Researcher: How does a nanobody grip a surface where greasy side chains lie among acids, lysines and small polar groups? That is the problem on this strand-and-loop face of CcmA, a cell shape determination protein from a Marinimicrobia bacterium.

The target is: MSLLNNKNNNISSIVGPEMEIKGDVSVKGDLLIYGTIHGDVKSSGDIITAKDSVINGNMESQNASISGKIKGNLAIKSKITLKKNAHLEGDLKAAIITLEEGAKFDGMCSMVNQKLNNATTINRSFKTANEQV

The starting nanobody is: EVQLVESGGGLVQPGGSLRLSCVGSGRTDSIVMRGWYRQAPGQEPEFLARILLFGSIYYADSVKGRFTISRDLAKSTVYLQMDYLKPEDTAVYYCNALTLETADAAWGQGTQVTVSS

A model of the two together, with the target as the first chain:
């Protein structure tokens, strides 16, 4: 019996600098964004945005490195870094947040360790919290 | 603005091992992905392995279990450990990198690997 070949090569997805997407993007695995996206972006892996990238929408990923502009809310399971050219307008949730000198962030942030908590428990905490970090 | 230099190629017998190195210089802090490719004469380039900024590793099925990618971030160096080498692994091996600045990959000059008895 021959083994079936893996139909999904583990290839990172890349949005090129000339690409403008109008709609939501969902990727299994890592996503590298040089272009523009008008919509929500979701990855089961890591998202990296390049210096001139633009995202108008919300983002979810495991880890993130942001070097471009984002208007929307970020829900990052583990670590996010806003690099020196980053500009985030929106709220940010992650376990570890790093802001490099020069990054611009206009919004609320909440540092939450998602590895250890049930989503239901964390959701109740966010619904009742008057505190924003 | 990133320059890449491969080394470690050479002549090896079937079943042998080699470790390739790819040293980066220049604006290496902008690198978000490093990879290895090979090209045999008369064939298209073949993806082998890549490692992303946060450490995710991907291998081509053809080399999975025999080749291992690793890196030393302090030296801006990526490695390809190649075990159980076969004559069909004979090729020029190239490393590449993608950066935060451009989607155009930077490439090394290549290093020859020859597997023969």
């Amino acid at each position: 019996m021959s083994l079936l070949n893996n139909k999904n090569n583990n290839i990172s997805s890349i949005v090129g600098p000339e690409m403008e997407i109008k709609g939501d993007v969902s990727v299994k695995g890592d996503l590298l964004i040089y272009g523009t996206i008008h919509g929500d972006v979701k990855s089961s892996g890591d998202i990296i945005t390049a210096k001139d990238s633009v995202i108008n929408g919300n983002m979810e990923s495991q880890n993130a490195s942001i070097s471009g502009k984002i208007k929307g809310n970020l829900a990052i399971k583990s670590k996010i870094t806003l690099k020196k050219n980053a500009h985030l307008e929106g709220d940010l949730k992650a376990a570890i947040i790093t802001l490099e000198e020069g990054a611009k962030f206009d919004g609320m942030c909440s540092m939450v360790n998602q590895k250890l908590n049930n989503a239901t428990t964390i959701n109740r905490s966010f619904k009742t919290a008057n505190e924003q970090v | 603005e990133v320059q890449l230099v491969e080394s470690g190629g050479g002549l090896v017998q079937p079943g042998g091992s080699l470790r390739l190195s790819c040293v980066g210089s220049g604006r290496t802090d902008s690198i978000v992905m490093r990879g290895w490719y090979r090209q045999a004469p008369g064939q298209e380039p073949e993806f082998l392995a890549r490692i992303l900024l946060f450490g995710s590793i991907y291998y081509a099925d053809s080399v999975k279990g025999r080749f291992t990618i690793s890196r030393d971030l302090a030296k801006s160096t990526v490695y390809l450990q190649m075990d159980y080498l076969k004559p069909e692994d004979t090729a020029v091996y190239y490393c590449n990198a993608l950066t935060l600045e451009t989607a155009d990959a930077a490439w090394g000059q290549g290093t020859q690997v020859t597997v023969s008895s």

Modeller: All structures and effects here come from computational prediction rather than measurement. Numbering is sequential along each chain, not by an antibody scheme. Each mutant is compared with the template, the best design so far. Mutations are always in the binder.

Researcher: Ala105 in CDR3 has no lasting contact with the target. Can you tell me whether alanine 105 to phenylalanine improves or worsens binding?

Modeller: It worsens predicted binding. The ring only grazes the target's Met1 and Leu3, so it probably adds bulk without finding a place to bury it.

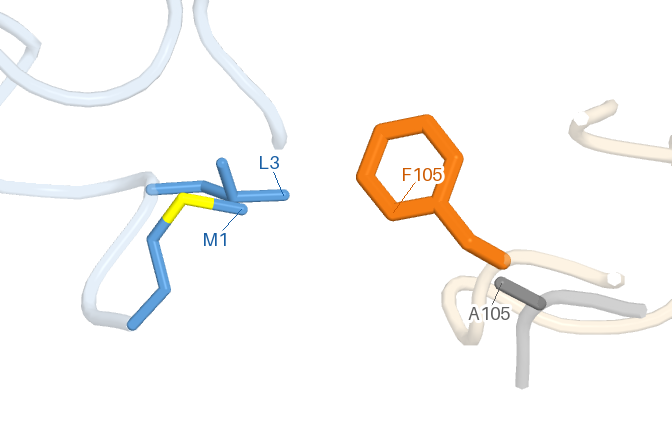
Alanine 105 to phenylalanine near target Met1 and Leu3, with the old side chain gray, the new one orange and target residues blue. These views use one predicted model apiece and draw its polar contacts as dashes; the text goes by what most predictions agree on, which may be fewer bonds.

Researcher: Tyr58 in CDR2 hydrogen-bonds to the target's Asp30. Tell me whether tyrosine 58 to serine gains or loses affinity.

Modeller: Neither; predicted affinity is about the same, and the template stays. Serine makes no consistent contact, which suggests that this hydrogen bond is dispensable here.

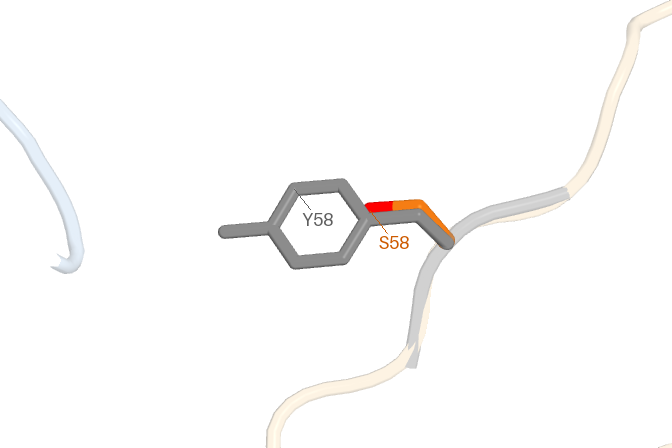
Tyrosine 58 to serine, with the old binder overlaid on the new pose and no target residue close enough to draw.

Researcher: Ser56 in CDR2 also hydrogen-bonds to Asp30. Serine 56 to leucine: keep or toss?

Modeller: Toss; predicted binding is far worse. The mutant's placement is too uncertain to read contacts from. Plausibly, a greasy side chain that cannot donate a hydrogen bond sits badly beside a carboxylate.

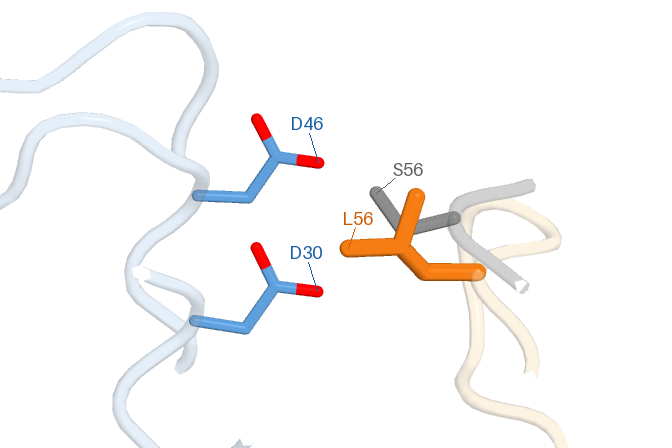
Serine 56 to leucine, with target Asp30 and Asp46.

Researcher: Leu98 in CDR3 brushes the target's Ile14, Leu32 and Tyr34. Would leucine 98 to valine be a step backward?

Modeller: Yes, predicted binding worsens. Valine rests against the target's Leu3 instead, and the binder's Ala103 loses contact with the target's Pro17. Branching so near the backbone may disturb the loop.

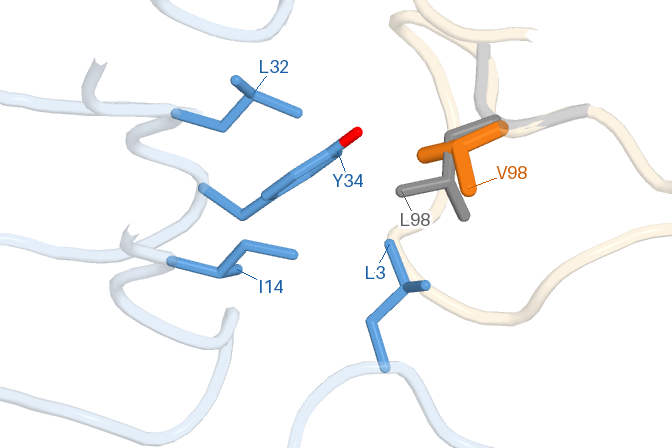
Leucine 98 to valine, with target Leu3, Ile14, Leu32 and Tyr34.

Researcher: Take serine 56 to asparagine, leucine 98 to alanine and leucine 100 to aspartate together. Leu100, in CDR3, lies against the target's Ser67 and makes a backbone-to-backbone hydrogen bond with its Lys51. Do they improve or worsen binding?

Modeller: They improve predicted binding, and this becomes the template. Asn56 hydrogen-bonds to both Asp30 and the target's Asp46, while Ala98 just grazes Tyr34. Asp100 keeps leucine's contacts, adding a hydrogen bond to Ser67 and a salt bridge to the target's Lys83. Elsewhere, binder Met33 meets Leu32, binder Glu101 loses its salt bridge to Lys51, and Ala103 leaves Pro17. Better polar pairing could explain the gain, but no single mutation can take the credit.

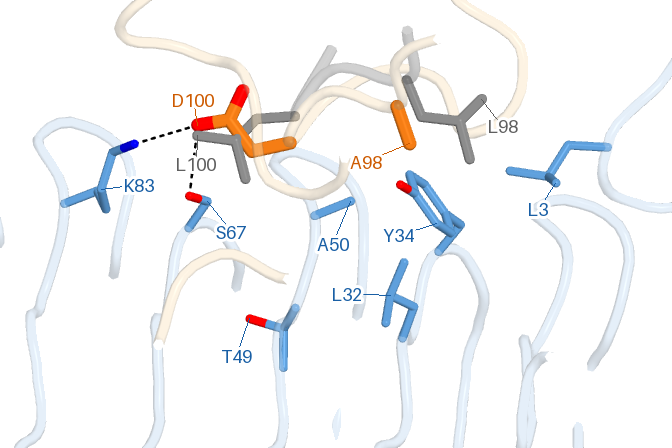
Leucine 100 to aspartate and leucine 98 to alanine, with target residues including Tyr34, Ser67 and Lys83.

Researcher: Leu53 in CDR2 sits against the target's Ile48. Does leucine 53 to tyrosine gain or lose affinity?

Modeller: It is predicted to gain, and tyrosine joins the template. The ring lies on the target's Ser65. Glu101 recovers its salt bridge, while binder Phe54 comes off Asp46. A broad, flat side chain may cover the strand surface around a small serine better than leucine can.

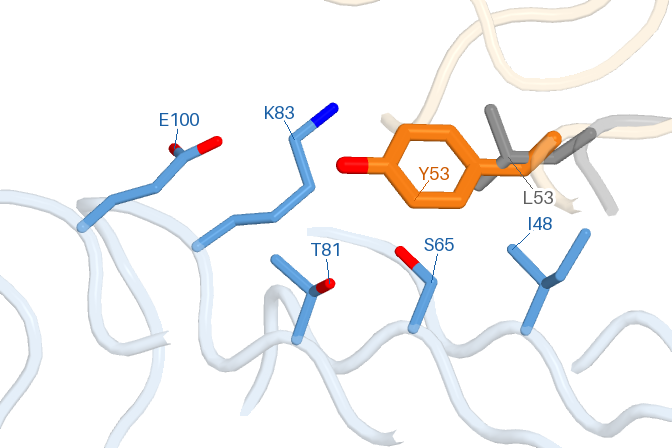
Leucine 53 to tyrosine, with target residues including Ile48 and Ser65.

Researcher: Leu52 in CDR2 rests on Asp30, Asp100 pairs with Lys51, Ser67 and Lys83, and Ala103 in CDR3 contacts Tyr34. Leucine 52 to phenylalanine, aspartate 100 to valine and alanine 103 to proline: keep or toss?

Modeller: Toss; predicted binding falls sharply. Phe52 adds Leu32 and Pro103 adds Pro17, but the binder shifts, and Phe54 trades the target's Lys79 for Asp46. Val100 keeps the backbone bond and Ser67 packing without the side-chain hydrogen bond or salt bridge. Those losses may matter, though the other mutations could share the blame.

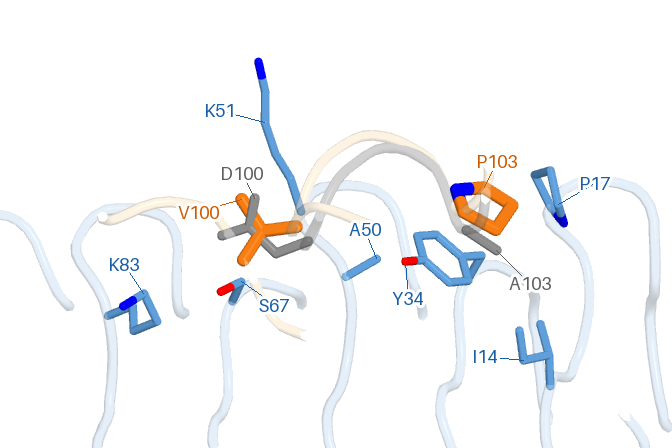
Aspartate 100 to valine and alanine 103 to proline, with target residues including Pro17, Tyr34, Ser67 and Lys83.

Researcher: Asp104 in CDR3 lies against the target's Ser2. Would aspartate 104 to tyrosine be a step backward?

Modeller: Yes, binding is expected to worsen. Tyrosine contacts Ile14 instead. That looks like a reasonable hydrophobic pairing, so the contacts don't explain the loss.

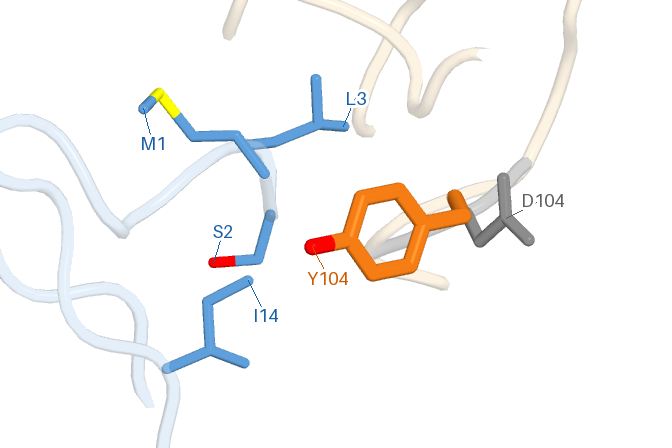
Aspartate 104 to tyrosine, with target Met1, Ser2, Leu3 and Ile14.

Researcher: Back to Asp100 and its bonds to Lys51, Ser67 and Lys83. Does aspartate 100 to isoleucine, alone, improve or worsen binding?

Modeller: It worsens predicted binding, and the binder sits differently. Isoleucine keeps the backbone bond and presses on Ser67 and Lys83, but its side chain can neither hydrogen-bond nor pair with a charge. Packing apparently cannot replace the carboxylate, which also fits the valine mutant.

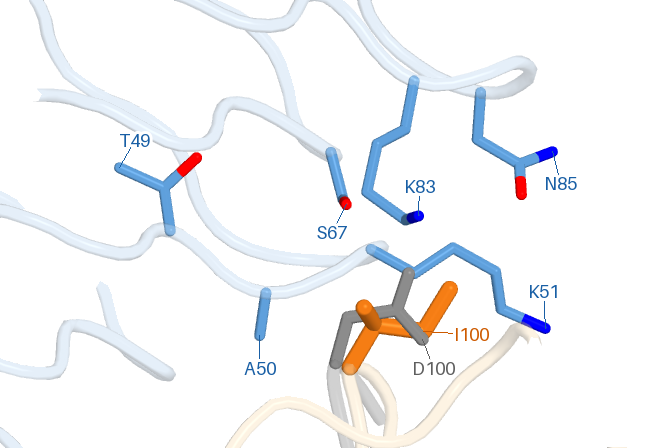
Aspartate 100 to isoleucine, with target residues including Lys51, Ser67 and Lys83.

Researcher: Phe54 in CDR2 covers the target's Asn63, Ala64, Ser65 and Lys79. Tyr58 bonds to and leans on Asp30, and Thr102 in CDR3 grazes Tyr34. With phenylalanine 54 to leucine, tyrosine 58 to asparagine and threonine 102 to isoleucine, is affinity gained or lost?

Modeller: Much is lost, in the prediction. Leu54 retains only Lys79, Asn58 keeps just the hydrogen bond, and Ile102 still hardly reaches Tyr34. Glu101 loses Lys51, although Leu52 gains Asp46 and Tyr53 hydrogen-bonds to the target's Glu100. The shrunken footprint at 54 is a likely cause, but this mutant doesn't isolate it.

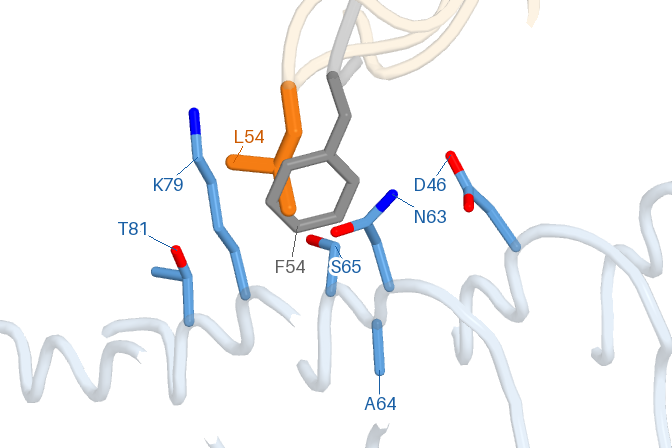
Phenylalanine 54 to leucine, with target residues including Asn63, Ala64, Ser65 and Lys79.

Researcher: Tyr53 lies on Ser65. Tyrosine 53 to serine: keep or toss?

Modeller: Toss; modelled binding is much weaker. Serine scarcely reaches Ile48, and Phe54 slips from Lys79 to Asp46. A hydroxyl alone seems insufficient; the ring probably supplies coverage and helps position its neighbor.

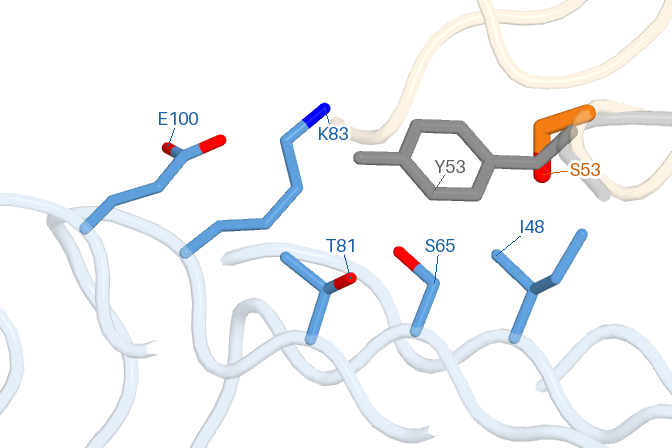
Tyrosine 53 to serine, with target residues including Ile48 and Ser65.

Researcher: Thr99 in CDR3 has a backbone hydrogen bond to Tyr34. Would threonine 99 to methionine be a step backward?

Modeller: No, the prediction is more like standing still, so threonine stays. The bond survives, presumably because it doesn't rely on this side chain. Ala103 regains Pro17 while Glu101 loses Lys51.

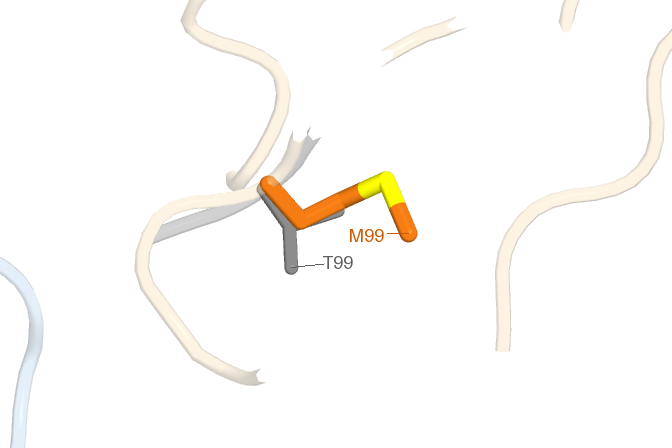
Threonine 99 to methionine, with no target residue close enough to draw.

Researcher: Consider Tyr53 on Ser65 again. Does tyrosine 53 to threonine improve or worsen binding?

Modeller: It worsens predicted binding, though less than serine does. Threonine settles against Ile48, as leucine did. Its methyl group likely recovers some packing, but none of these smaller side chains matches the ring.

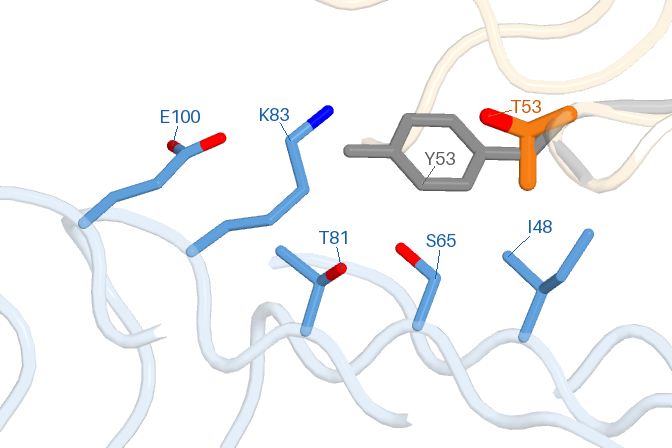
Tyrosine 53 to threonine, with target residues including Ile48 and Ser65.

Researcher: Leu52 rests on Asp30. Does leucine 52 to methionine gain or lose affinity?

Modeller: It gains predicted affinity and becomes the template. Methionine rests on the same Asp30, so the contacts offer no clear explanation. A flexible, unbranched chain may simply fit more comfortably.

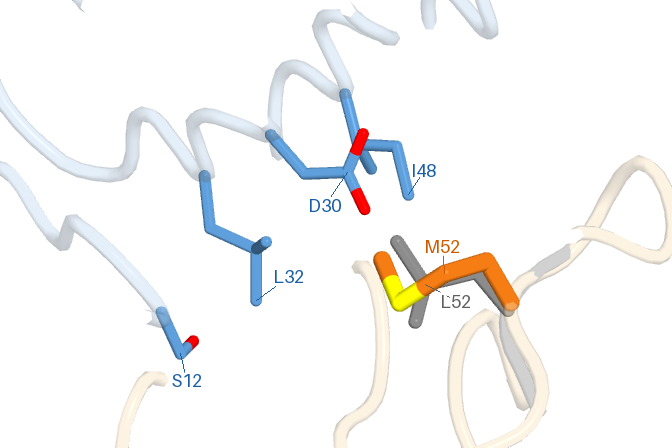
Leucine 52 to methionine, with target Ser12, Asp30, Leu32 and Ile48.

Researcher: Asp29 in CDR1 has a backbone hydrogen bond to Lys83 and a salt bridge to the target's Lys84. Aspartate 29 to isoleucine: keep or toss?

Modeller: Toss; predicted binding worsens. Both bonds go, and isoleucine merely brushes Lys83. The binder moves, taking Phe54 off Lys79 and bringing Met52 onto Leu32 and framework residues onto Met1 and Leu3. The acid probably helps anchor CDR1 at this lysine-bearing loop.

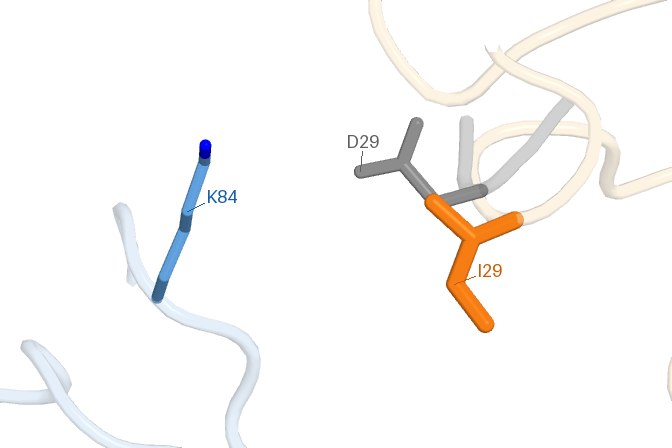
Aspartate 29 to isoleucine, with target Lys84.

Researcher: Phe54 still covers Asn63, Ala64, Ser65 and Lys79. Would phenylalanine 54 to glycine be a step backward?

Modeller: Yes, a large one in the prediction. Glycine holds no lasting contact, and the binder repositions, making new contacts with Met1 and Leu3. Losing the ring likely removes a main anchor, consistent with the mutant carrying leucine here.

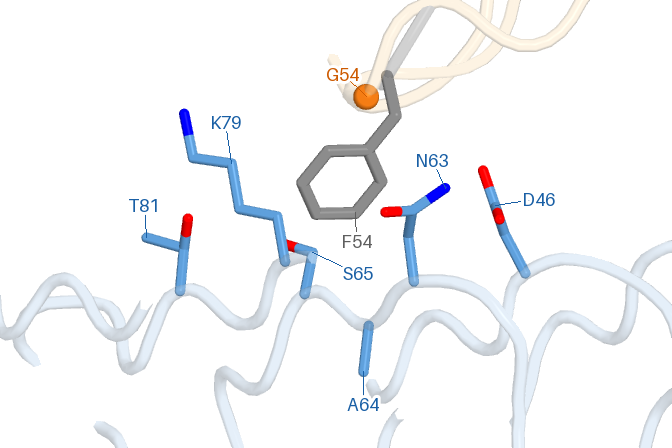
Phenylalanine 54 to glycine, with target residues including Asn63, Ala64, Ser65 and Lys79.

Researcher: Which design comes out best overall?

Modeller: The template carrying Met52, Tyr53, Asn56, Ala98 and Asp100. It is predicted to bind far better than the start, with a confidently modelled interface.

Its sequence is: EVQLVESGGGLVQPGGSLRLSCVGSGRTDSIVMRGWYRQAPGQEPEFLARIMYFGNIYYADSVKGRFTISRDLAKSTVYLQMDYLKPEDTAVYYCNAATDETADAAWGQGTQVTVSS

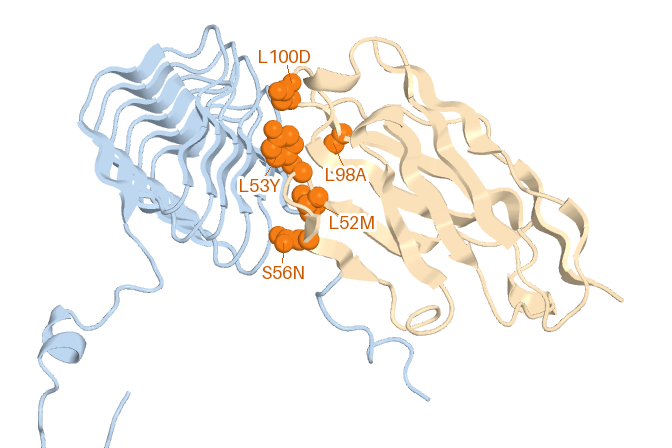
The final complex, with the target pale blue, the binder pale orange and side chains that differ from the start as orange spheres.

Researcher: So what does this target want from a binder?

Modeller: The predictions favor aromatic rings at binder positions 53 and 54, spread over the target's strand surface around Asn63 to Ser65 and Lys79. Beside them, they prefer methionine to leucine at 52, and a polar hydrogen-bond donor at 56, facing the target's Asp30 and Asp46. They also favor acids at binder positions 29 and 100, paired with the target's Lys84 and Lys83 respectively.

Backbone hydrogen bonds tie binder positions 99 and 100 to the target's Tyr34 and Lys51. Positions 58 and 99 each tolerate the single substitution tried, and alanine at 98 is supported only in combination.

The predictions argue against shrinking either ring, putting greasy side chains at 29, 56 or 100, using valine at 98, or adding aromatic bulk at 104 or 105.